This binder settles on a mostly helical face of the LytTr DNA-binding domain protein from Lachnospiraceae, a member of a family of bacterial domains that bind DNA. Greasy side chains, several of them aromatic, run through the middle of this face, and charged residues of both signs surround them. The binder is an 81-residue minibinder that lays its first two helices across it. Structures and outcomes here are all computed: each verdict reflects predicted interface scores, not a measured affinity.

Target sequence: MTSYSEYLDEAMRFHVFRYLSKPLDKQRFFRNMKDAVDLYNTMTIKIPIETKQGVHTLPASSVIAVEAQGRKVVIHTTQRDFESIRNMQYWLELLPKNCFFQTHRSFIINFEHVTDFDRTLVHMADEQFHAYLTKRKYSAFKEAYLLYLDSTR

Starting binder sequence: SVRKLAKKLLKVLDEMEKVNVSDELFFSMVAILDRFFSLMRLYLKGKKTEELDKKFDQVDKELDENYKKFKKAVAEAEKNQ

Predicted complex (target, then binder):
Amino acid sequence: MTSYSEYLDEAMRFHVFRYLSKPLDKQRFFRNMKDAVDLYNTMTIKIPIETKQGVHTLPASSVIAVEAQGRKVVIHTTQRDFESIRNMQYWLELLPKNCFFQTHRSFIINFEHVTDFDRTLVHMADEQFHAYLTKRKYSAFKEAYLLYLDSTR
Amino acid sequence: SVRKLAKKLLKVLDEMEKVNVSDELFFSMVAILDRFFSLMRLYLKGKKTEELDKKFDQVDKELDENYKKFKKAVAEAEKNQ
């Protein structure tokens, strides 16, 4: 009987086993691991969230999504929502592009918090939040998300 | 800190990518990376405990030991050329 953690360990060993027999494959493994380590390190970067009440600092991994709600911009995080004094363009430029993607004019999402998606919606934070996904952005989102998953695994 | 450990890992991985490391060093590095990623997943979910910090410190120590063996192996190979 294999626990969940033992299953993940076995999957990792399977990937490693594929690379062991060839020198070029070891070099490719190390290159892929550099990408994964860099991505995890990026998610520890602290993001300042400026509100009318002050500045709140959270790790990028804590940001679930940035949403435009009429004239205000709401930052959805694992702690709570914040009303930002900054616009969507500010957030699009600030947030790491290998971790965040604008799925709709009103939504920037964090790949780390995606549960699943279809052609019109991205389901976030274990279905607690949904972001719109435009038809035009579907293919680019899918490609970027799959690349993100490959980089973290 | 976790950021310092991640930067150290990047440096070591960059150096190991440039040569054909032994299977022993490769397996050792795989084990270190596996442990690092397991700990990072807990860390990014918000778990911050003294126990987690100690486990990162252990990974850091194991990385230092592995890196010393790597540098020694590279130096020995250069002498034999």

On the target, Leu20, Phe29, Phe30, Met33, Val37 and Tyr40 form most of the greasy centre. Lys26, Arg31 and Lys34 supply positive charge near the binder's first helix and the loop after it, while Asp9, Glu10 and Glu112 supply negative charge near its second helix. The starting design is the first reference. A mutant replaces it only if it is predicted to be better.

### Trial 1: L13H + V21A

Binder Leu13, in the first helix, sits against target Phe30, Met33 and Lys34. Binder Val21, in the loop, touches target Phe30, and its backbone hydrogen-bonds to target Lys26. The swaps put histidine at 13 and alanine at 21.

The effect of L13H + V21A on binding is predicted to be strongly detrimental, so the starting design remains the reference. The model no longer places either residue with confidence. A likely reason is that histidine, more polar than leucine, suits the greasy patch around Phe30 and Met33 poorly, though this pair alone cannot separate the two swaps.

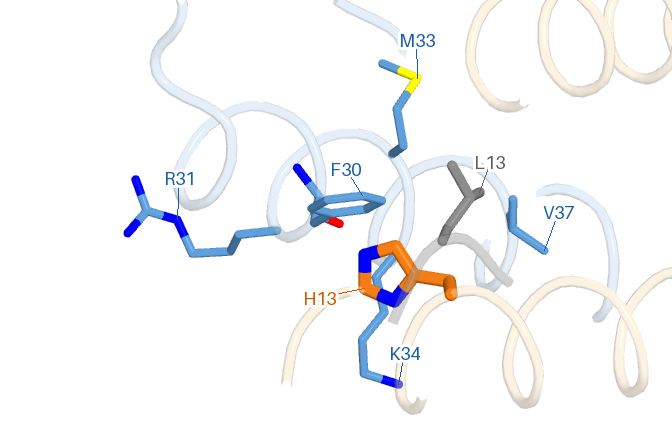
L13H on the binder, with the old side chain in gray, the new one in orange and target residues Phe30, Arg31, Met33, Lys34 and Val37 in blue. Only one of the repeated predictions is pictured each time, with dashes for its possible hydrogen bonds; only those that persist from model to model count as bonds in the text.

### Trial 2: D34A + K45R

Both swaps fall in the binder's second helix. Asp34 lies close to target Asp9, a residue of the same charge, and Lys45 has no steady partner.

If the binder takes on D34A + K45R, its engagement with the target will likely be enhanced, and this mutant becomes the reference. Ala34 now rests against target Glu10, and Arg45 forms a salt bridge with target Glu112. Binder Phe37 also reaches target Val16, while binder Tyr43 lets go of target Thr44. Better charge matching at both positions probably helps, but the shares of the two swaps are unknown.

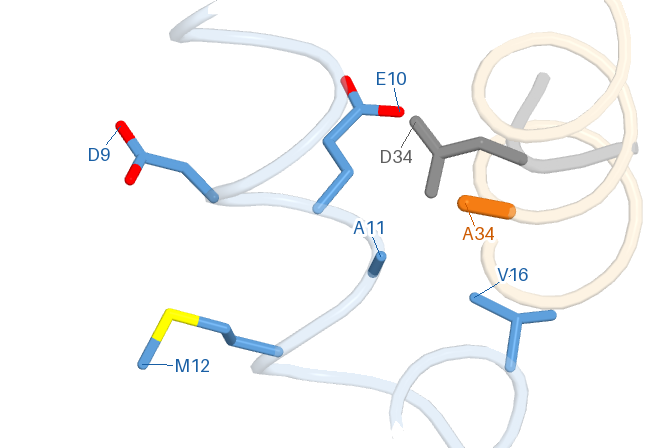
D34A on the binder, near target residues Asp9, Glu10, Ala11, Met12 and Val16.

### Trial 3: E17D + A34I

Binder Glu17, in the first helix, makes salt bridges with target Arg31 and Lys34, touches target Gln27 and Phe30, and forms a backbone hydrogen bond to Gln27. Ala34 touches target Glu10. The swaps shorten the acid and enlarge the alanine.

Scored against the reference, the E17D + A34I mutant is judged equivalent in predicted binding, and the reference stays. Asp17 keeps the backbone hydrogen bond and the Arg31 salt bridge but loses Lys34 and Phe30, as might be expected of a shorter side chain. Ile34 finds no steady contact. Why these losses cost nothing is not clear from the contacts.

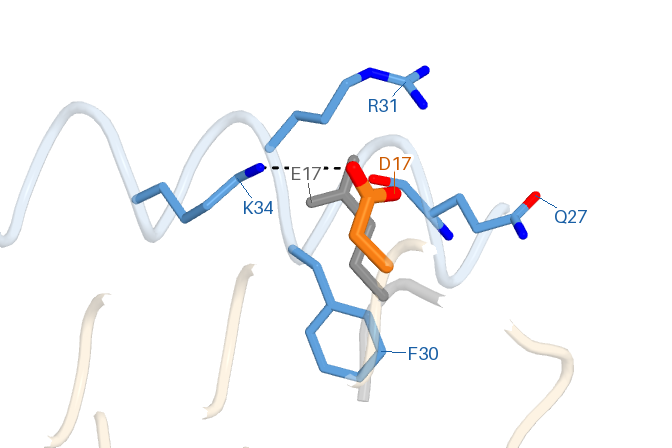
E17D on the binder, near target residues Gln27, Phe30, Arg31 and Lys34.

### Trial 4: M29F + L44K

Binder Met29 touches target Phe30. Further along the same helix, binder Leu44 packs against target Tyr40, Met43 and Ser61. The swaps introduce phenylalanine and lysine.

Regarding the target, the M29F + L44K mutant is predicted to be a worse binder than the reference, which is kept. Phe29 still meets target Phe30. Lys44 gives up its three neighbours for a salt bridge with target Glu112, and binder Arg45 loses its own bridge to that residue. The likelier weak point is L44K, which trades greasy contact for a charge pairing the reference already had, but M29F is not ruled out.

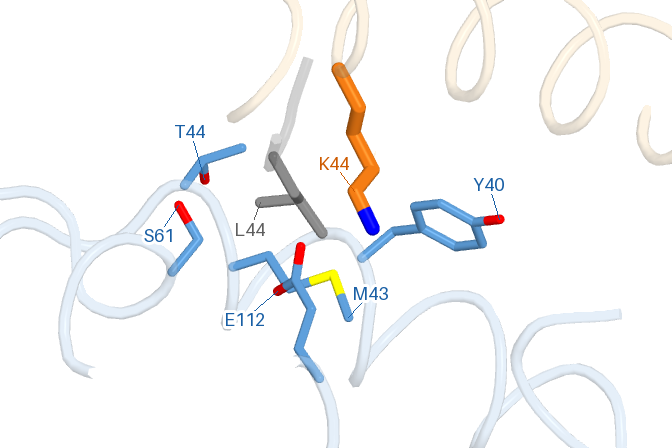
L44K on the binder, near target residues Tyr40, Met43, Thr44, Ser61 and Glu112.

### Trial 5: L10E + F27Y

Binder Leu10, in the first helix, touches target Lys34, Val37 and Asp38. Binder Phe27, in the second, touches target Tyr4. The swaps bring in glutamate and tyrosine.

The effect of L10E + F27Y on binding is predicted to be neutral, so the reference is unchanged. Glu10 keeps all three neighbours and its side chain hydrogen-bonds to the backbone of Asp38, but it also sits near that residue's like charge. Tyr27 only grazes target Leu24. The new hydrogen bond and the charge clash may roughly cancel.

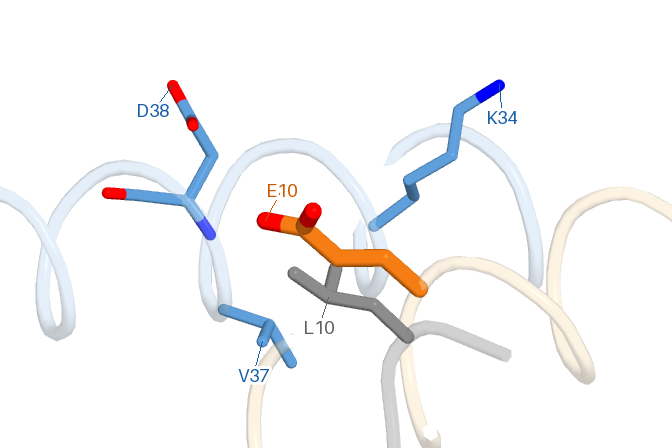
L10E on the binder, near target residues Lys34, Val37 and Asp38.

### Trial 6: L33I + A34V

Binder Leu33 lies on target Phe29 and Met33, and its neighbour Ala34 touches target Glu10. Isoleucine and valine take their places.

With L33I + A34V on board, the binder's engagement with the target will likely be preserved, and the reference stays. Ile33 keeps both contacts, Val34 adds target Phe14 to Glu10, and binder Leu9 now reaches target Val37. Isoleucine is about as large and greasy as leucine, which probably explains the easy exchange at 33.

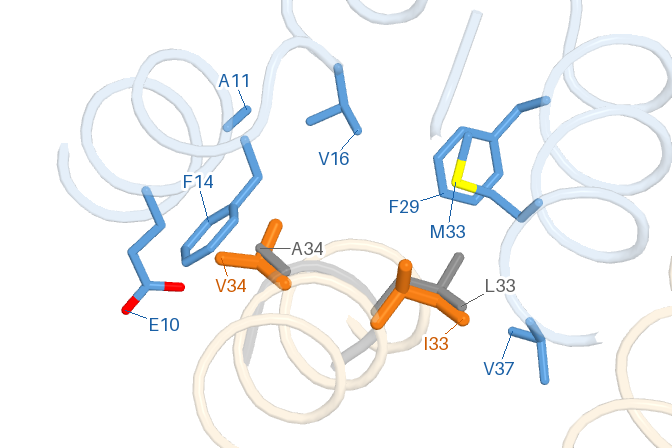
A34V and L33I on the binder, near target residues Glu10, Ala11, Phe14, Val16, Phe29, Met33 and Val37.

### Trial 7: R3F + F26Y

Binder Arg3, near the start of the first helix, touches target Thr44. Binder Phe26 is deep in the interface, against target Leu20, Leu24, Lys26, Phe29 and Phe30. The swaps give phenylalanine at 3 and tyrosine at 26.

Scored against the reference, the R3F + F26Y mutant comes out equivalent in predicted binding and is not carried forward. Phe3 moves to target Asn41. Tyr26 loses Leu20, but its side chain hydrogen-bonds to the backbone of target Tyr19. Tyrosine keeps the aromatic ring, which may be why so much of the old contact survives.

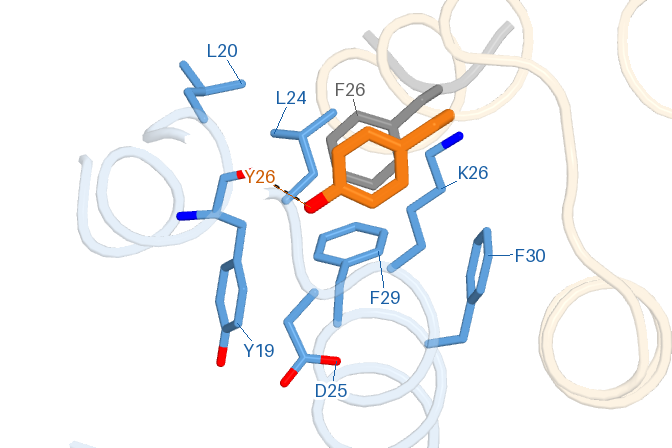
F26Y on the binder, near target residues Tyr19, Leu20, Leu24, Asp25, Lys26, Phe29 and Phe30.

### Trial 8: K18H + S38A

Binder Lys18 only brushes target Gln27, and binder Ser38 touches target Phe14. Histidine and alanine replace them.

Regarding the target, the K18H + S38A mutant is predicted to be as good a binder as the reference, which stays. His18 has no steady contact, and Ala38 keeps Phe14. Neither original side chain has a polar partner to lose, which fits the flat result.

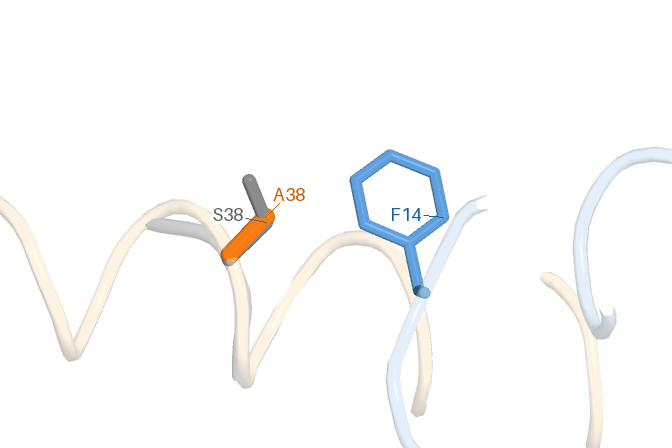
S38A on the binder, near target residue Phe14.

### Trial 9: A34P + F36W

Binder Ala34 touches target Glu10, and binder Phe36 touches target Val37. The swaps place proline mid-helix and a larger aromatic at 36.

The effect of A34P + F36W on binding is predicted to be neutral, and the reference holds. Pro34 barely meets target Val16, while Trp36 keeps Val37 and adds target Tyr40, plausibly through its greater size. Other contacts shift both ways: binder Leu13 gains Val37, for example, and binder Phe37 loses Val16. Proline often disturbs a helix, yet no penalty shows here.

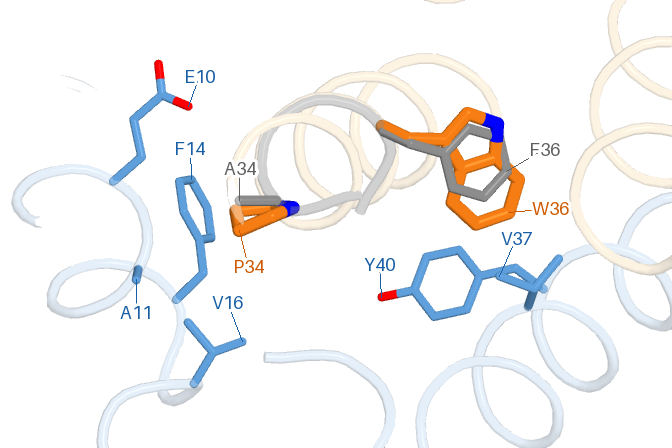
A34P and F36W on the binder, near target residues Glu10, Ala11, Phe14, Val16, Val37 and Tyr40.

### Trial 10: N20D + R35K

Binder Asn20, in the loop, skims target Lys26. Binder Arg35 hydrogen-bonds to target Thr2 and forms a salt bridge with target Glu10. The swaps are to aspartate and lysine.

Should the binder take on N20D + R35K, its engagement with the target will likely be preserved, so the reference stays. Asp20 still only skims Lys26, and Lys35 is left with a faint touch on Glu10. The polar contacts of Arg35 therefore seem to contribute little to the prediction.

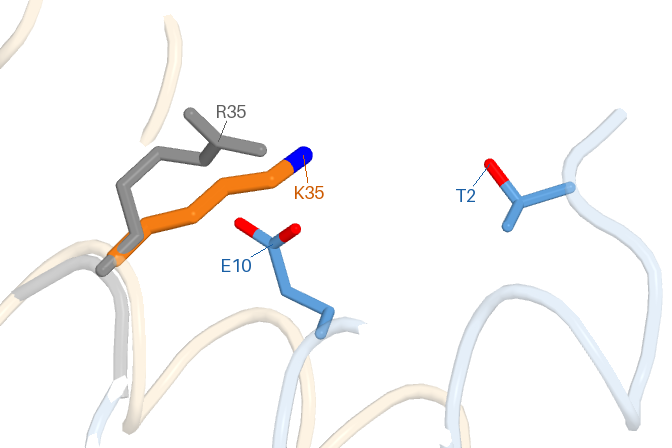
R35K on the binder, near target residues Thr2 and Glu10.

### Trial 11: F26L + V30A

Binder Phe26 again covers target Leu20, Leu24, Lys26, Phe29 and Phe30, and binder Val30, one turn on, touches target Phe29. Both swaps make the side chain smaller.

Scored against the reference, the F26L + V30A mutant is judged far better in predicted binding and becomes the new reference. Leu26 keeps all five neighbours, and Ala30 adds target Phe17 to Phe29. Binder Asn20 gains a hydrogen bond to target Lys26, though binder Glu17 loses its contacts with Arg31. Smaller side chains may let the helix fit better against this aromatic patch, but the pair is not separated.

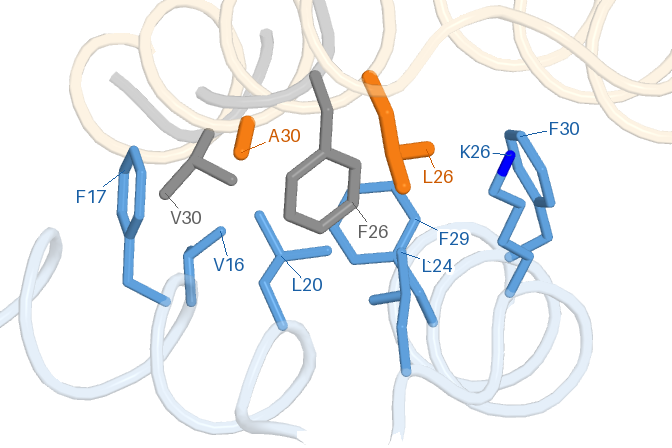
F26L and V30A on the binder, near target residues Val16, Phe17, Leu20, Leu24, Lys26, Phe29 and Phe30.

### Trial 12: M16Y + L26F

Binder Met16, in the first helix, touches target Phe30. Leu26 holds the five neighbours just described. One swap brings tyrosine to 16, and the other returns phenylalanine to 26.

Regarding the target, the M16Y + L26F mutant is predicted to be a far worse binder than the reference, which is kept. Both new residues retain their listed neighbours, and Glu17 regains Arg31, but Asn20 loses its hydrogen bond to Lys26 and Ala30 loses Phe17. Two bulkier rings may crowd the site, though the contacts do not show which matters more.

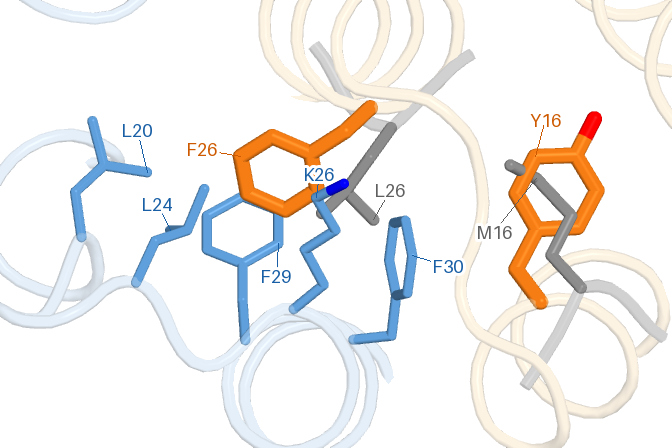
L26F and M16Y on the binder, near target residues Leu20, Leu24, Lys26, Phe29 and Phe30.

### Trial 13: F27L + F37Y

Binder Phe27 touches target Leu20. Binder Phe37 is surrounded by target Met12, Val16, Met33, Ala36, Val37 and Tyr40. The swaps are to leucine and tyrosine.

The effect of F27L + F37Y on binding is predicted to be detrimental, so the reference remains. Leu27 only grazes Leu20 and Tyr4, and binder Leu26 also loses Leu20. Tyr37 trades Met12 for His15, and its side chain hydrogen-bonds to the backbone of Met33. Thinner greasy contact around Leu20 is a plausible cause, but the added polarity at 37 could contribute too.

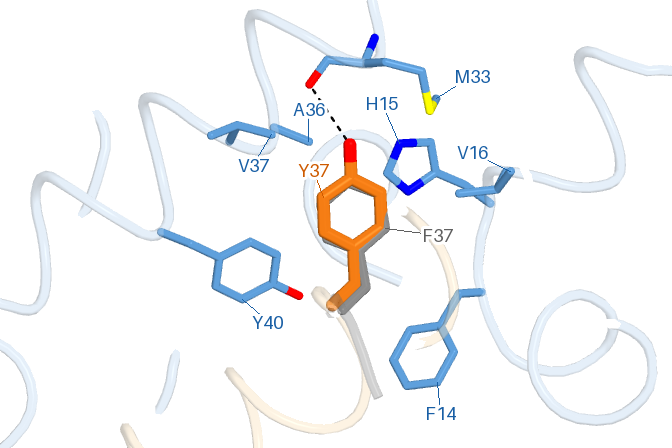
F37Y on the binder, near target residues Phe14, His15, Val16, Met33, Ala36, Val37 and Tyr40.

### Trial 14: K48R + K55R

Binder Lys48, in a loop, has no steady contact, and binder Lys55, in the third helix, barely meets target Ser5. Both become arginine.

If the binder takes on K48R + K55R, its engagement with the target will likely be preserved, and the reference stays. Arg48 skims target Pro59 and Ser61. Arg55 hydrogen-bonds to Ser5 and forms a salt bridge with target Asp9. The charges match well, yet the contacts do not explain why no gain is predicted.

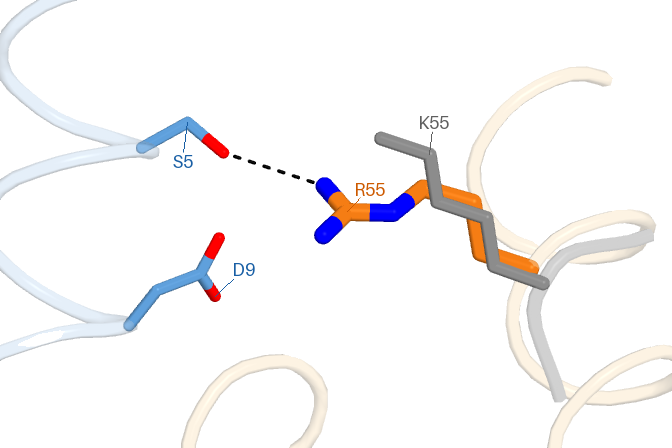
K55R on the binder, near target residues Ser5 and Asp9.

### Trial 15: L10K + V21A

Binder Leu10 touches target Lys34 and Val37, and the backbone of binder Val21 hydrogen-bonds to target Lys26. The swaps are to lysine and alanine.

Scored against the reference, the L10K + V21A mutant is judged equivalent in predicted binding, and the reference stays. Lys10 turns to a salt bridge with target Asp38, an opposite charge that may offset the lost greasy contact. Ala21 keeps the backbone hydrogen bond. Since V21A is tolerated here, L13H looks the likelier culprit in the first trial, although the backgrounds differ.

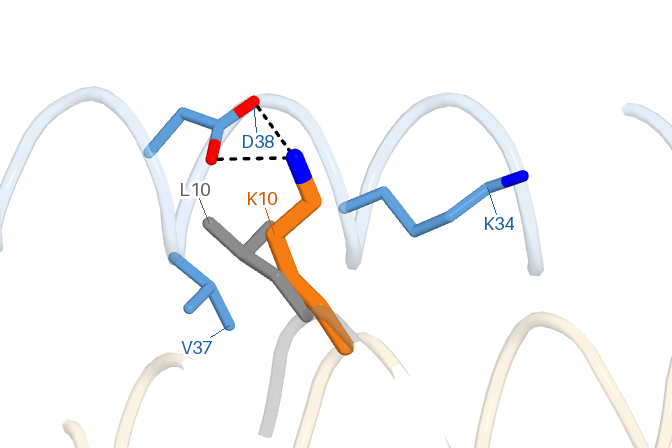
L10K on the binder, near target residues Lys34, Val37 and Asp38.

### Trial 16: V2I + K79A

Binder Val2 just reaches target Thr44, and binder Lys79, in the third helix, has no steady contact. Isoleucine and alanine replace them.

Regarding the target, the V2I + K79A mutant is predicted to be as good a binder as the reference, which is kept. Ile2 still only brushes Thr44, and Ala79 touches nothing steadily. With so little contact before or after, a flat result is unsurprising.

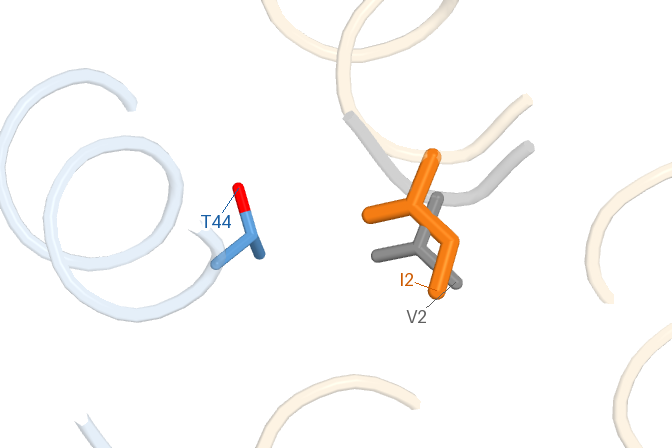
V2I on the binder, near target residue Thr44.

### The best design and what the target wants

The overall best is the starting design with D34A, K45R, F26L and V30A, and it is predicted to bind far better than the start.

Final binder sequence: SVRKLAKKLLKVLDEMEKVNVSDELLFSMAAILARFFSLMRLYLRGKKTEELDKKFDQVDKELDENYKKFKKAVAEAEKNQ

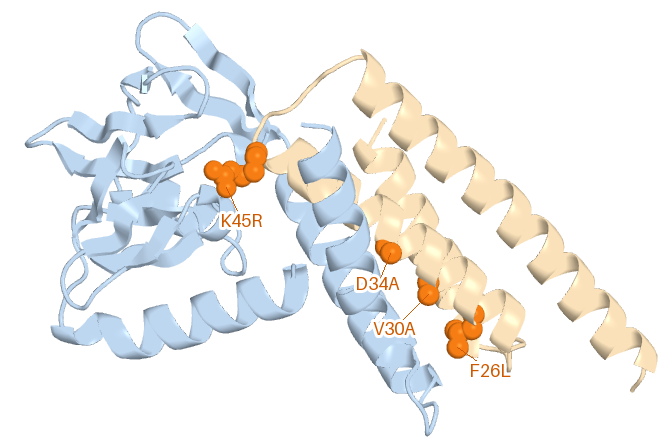
The whole final complex, with the target in pale blue, the binder in pale orange and the side chains that differ from the start as orange spheres.

The predictions favor a greasy core on the binder. Leu13 belongs against target Phe30 and Met33, and histidine there is probably costly. Position 33 accepts leucine or isoleucine over Phe29 and Met33. Leucine at 26 with alanine at 30 suits the Phe17, Leu20 and Phe29 region, while phenylalanine or tyrosine at 26 appears only in weaker designs; the separate shares remain open. Phenylalanine at both 27 and 37, and leucine at 44, look worth keeping, with the caveat that each was changed alongside another residue.

Charge matters most where it faces its opposite. Arg45 meets Glu112 and Asp126 in the final model, and position 34, close to Asp9, seems better uncharged: alanine, valine, isoleucine and proline all score alike there. Position 10 is forgiving, taking leucine, glutamate or lysine. Swaps at the lightly held positions 2, 18, 48, 55 and 79 change little, even when they add a salt bridge. What to avoid, on these predictions, is a polar or charged side chain in the greasy core, extra bulk around 16 and 26, and an acid beside Asp9.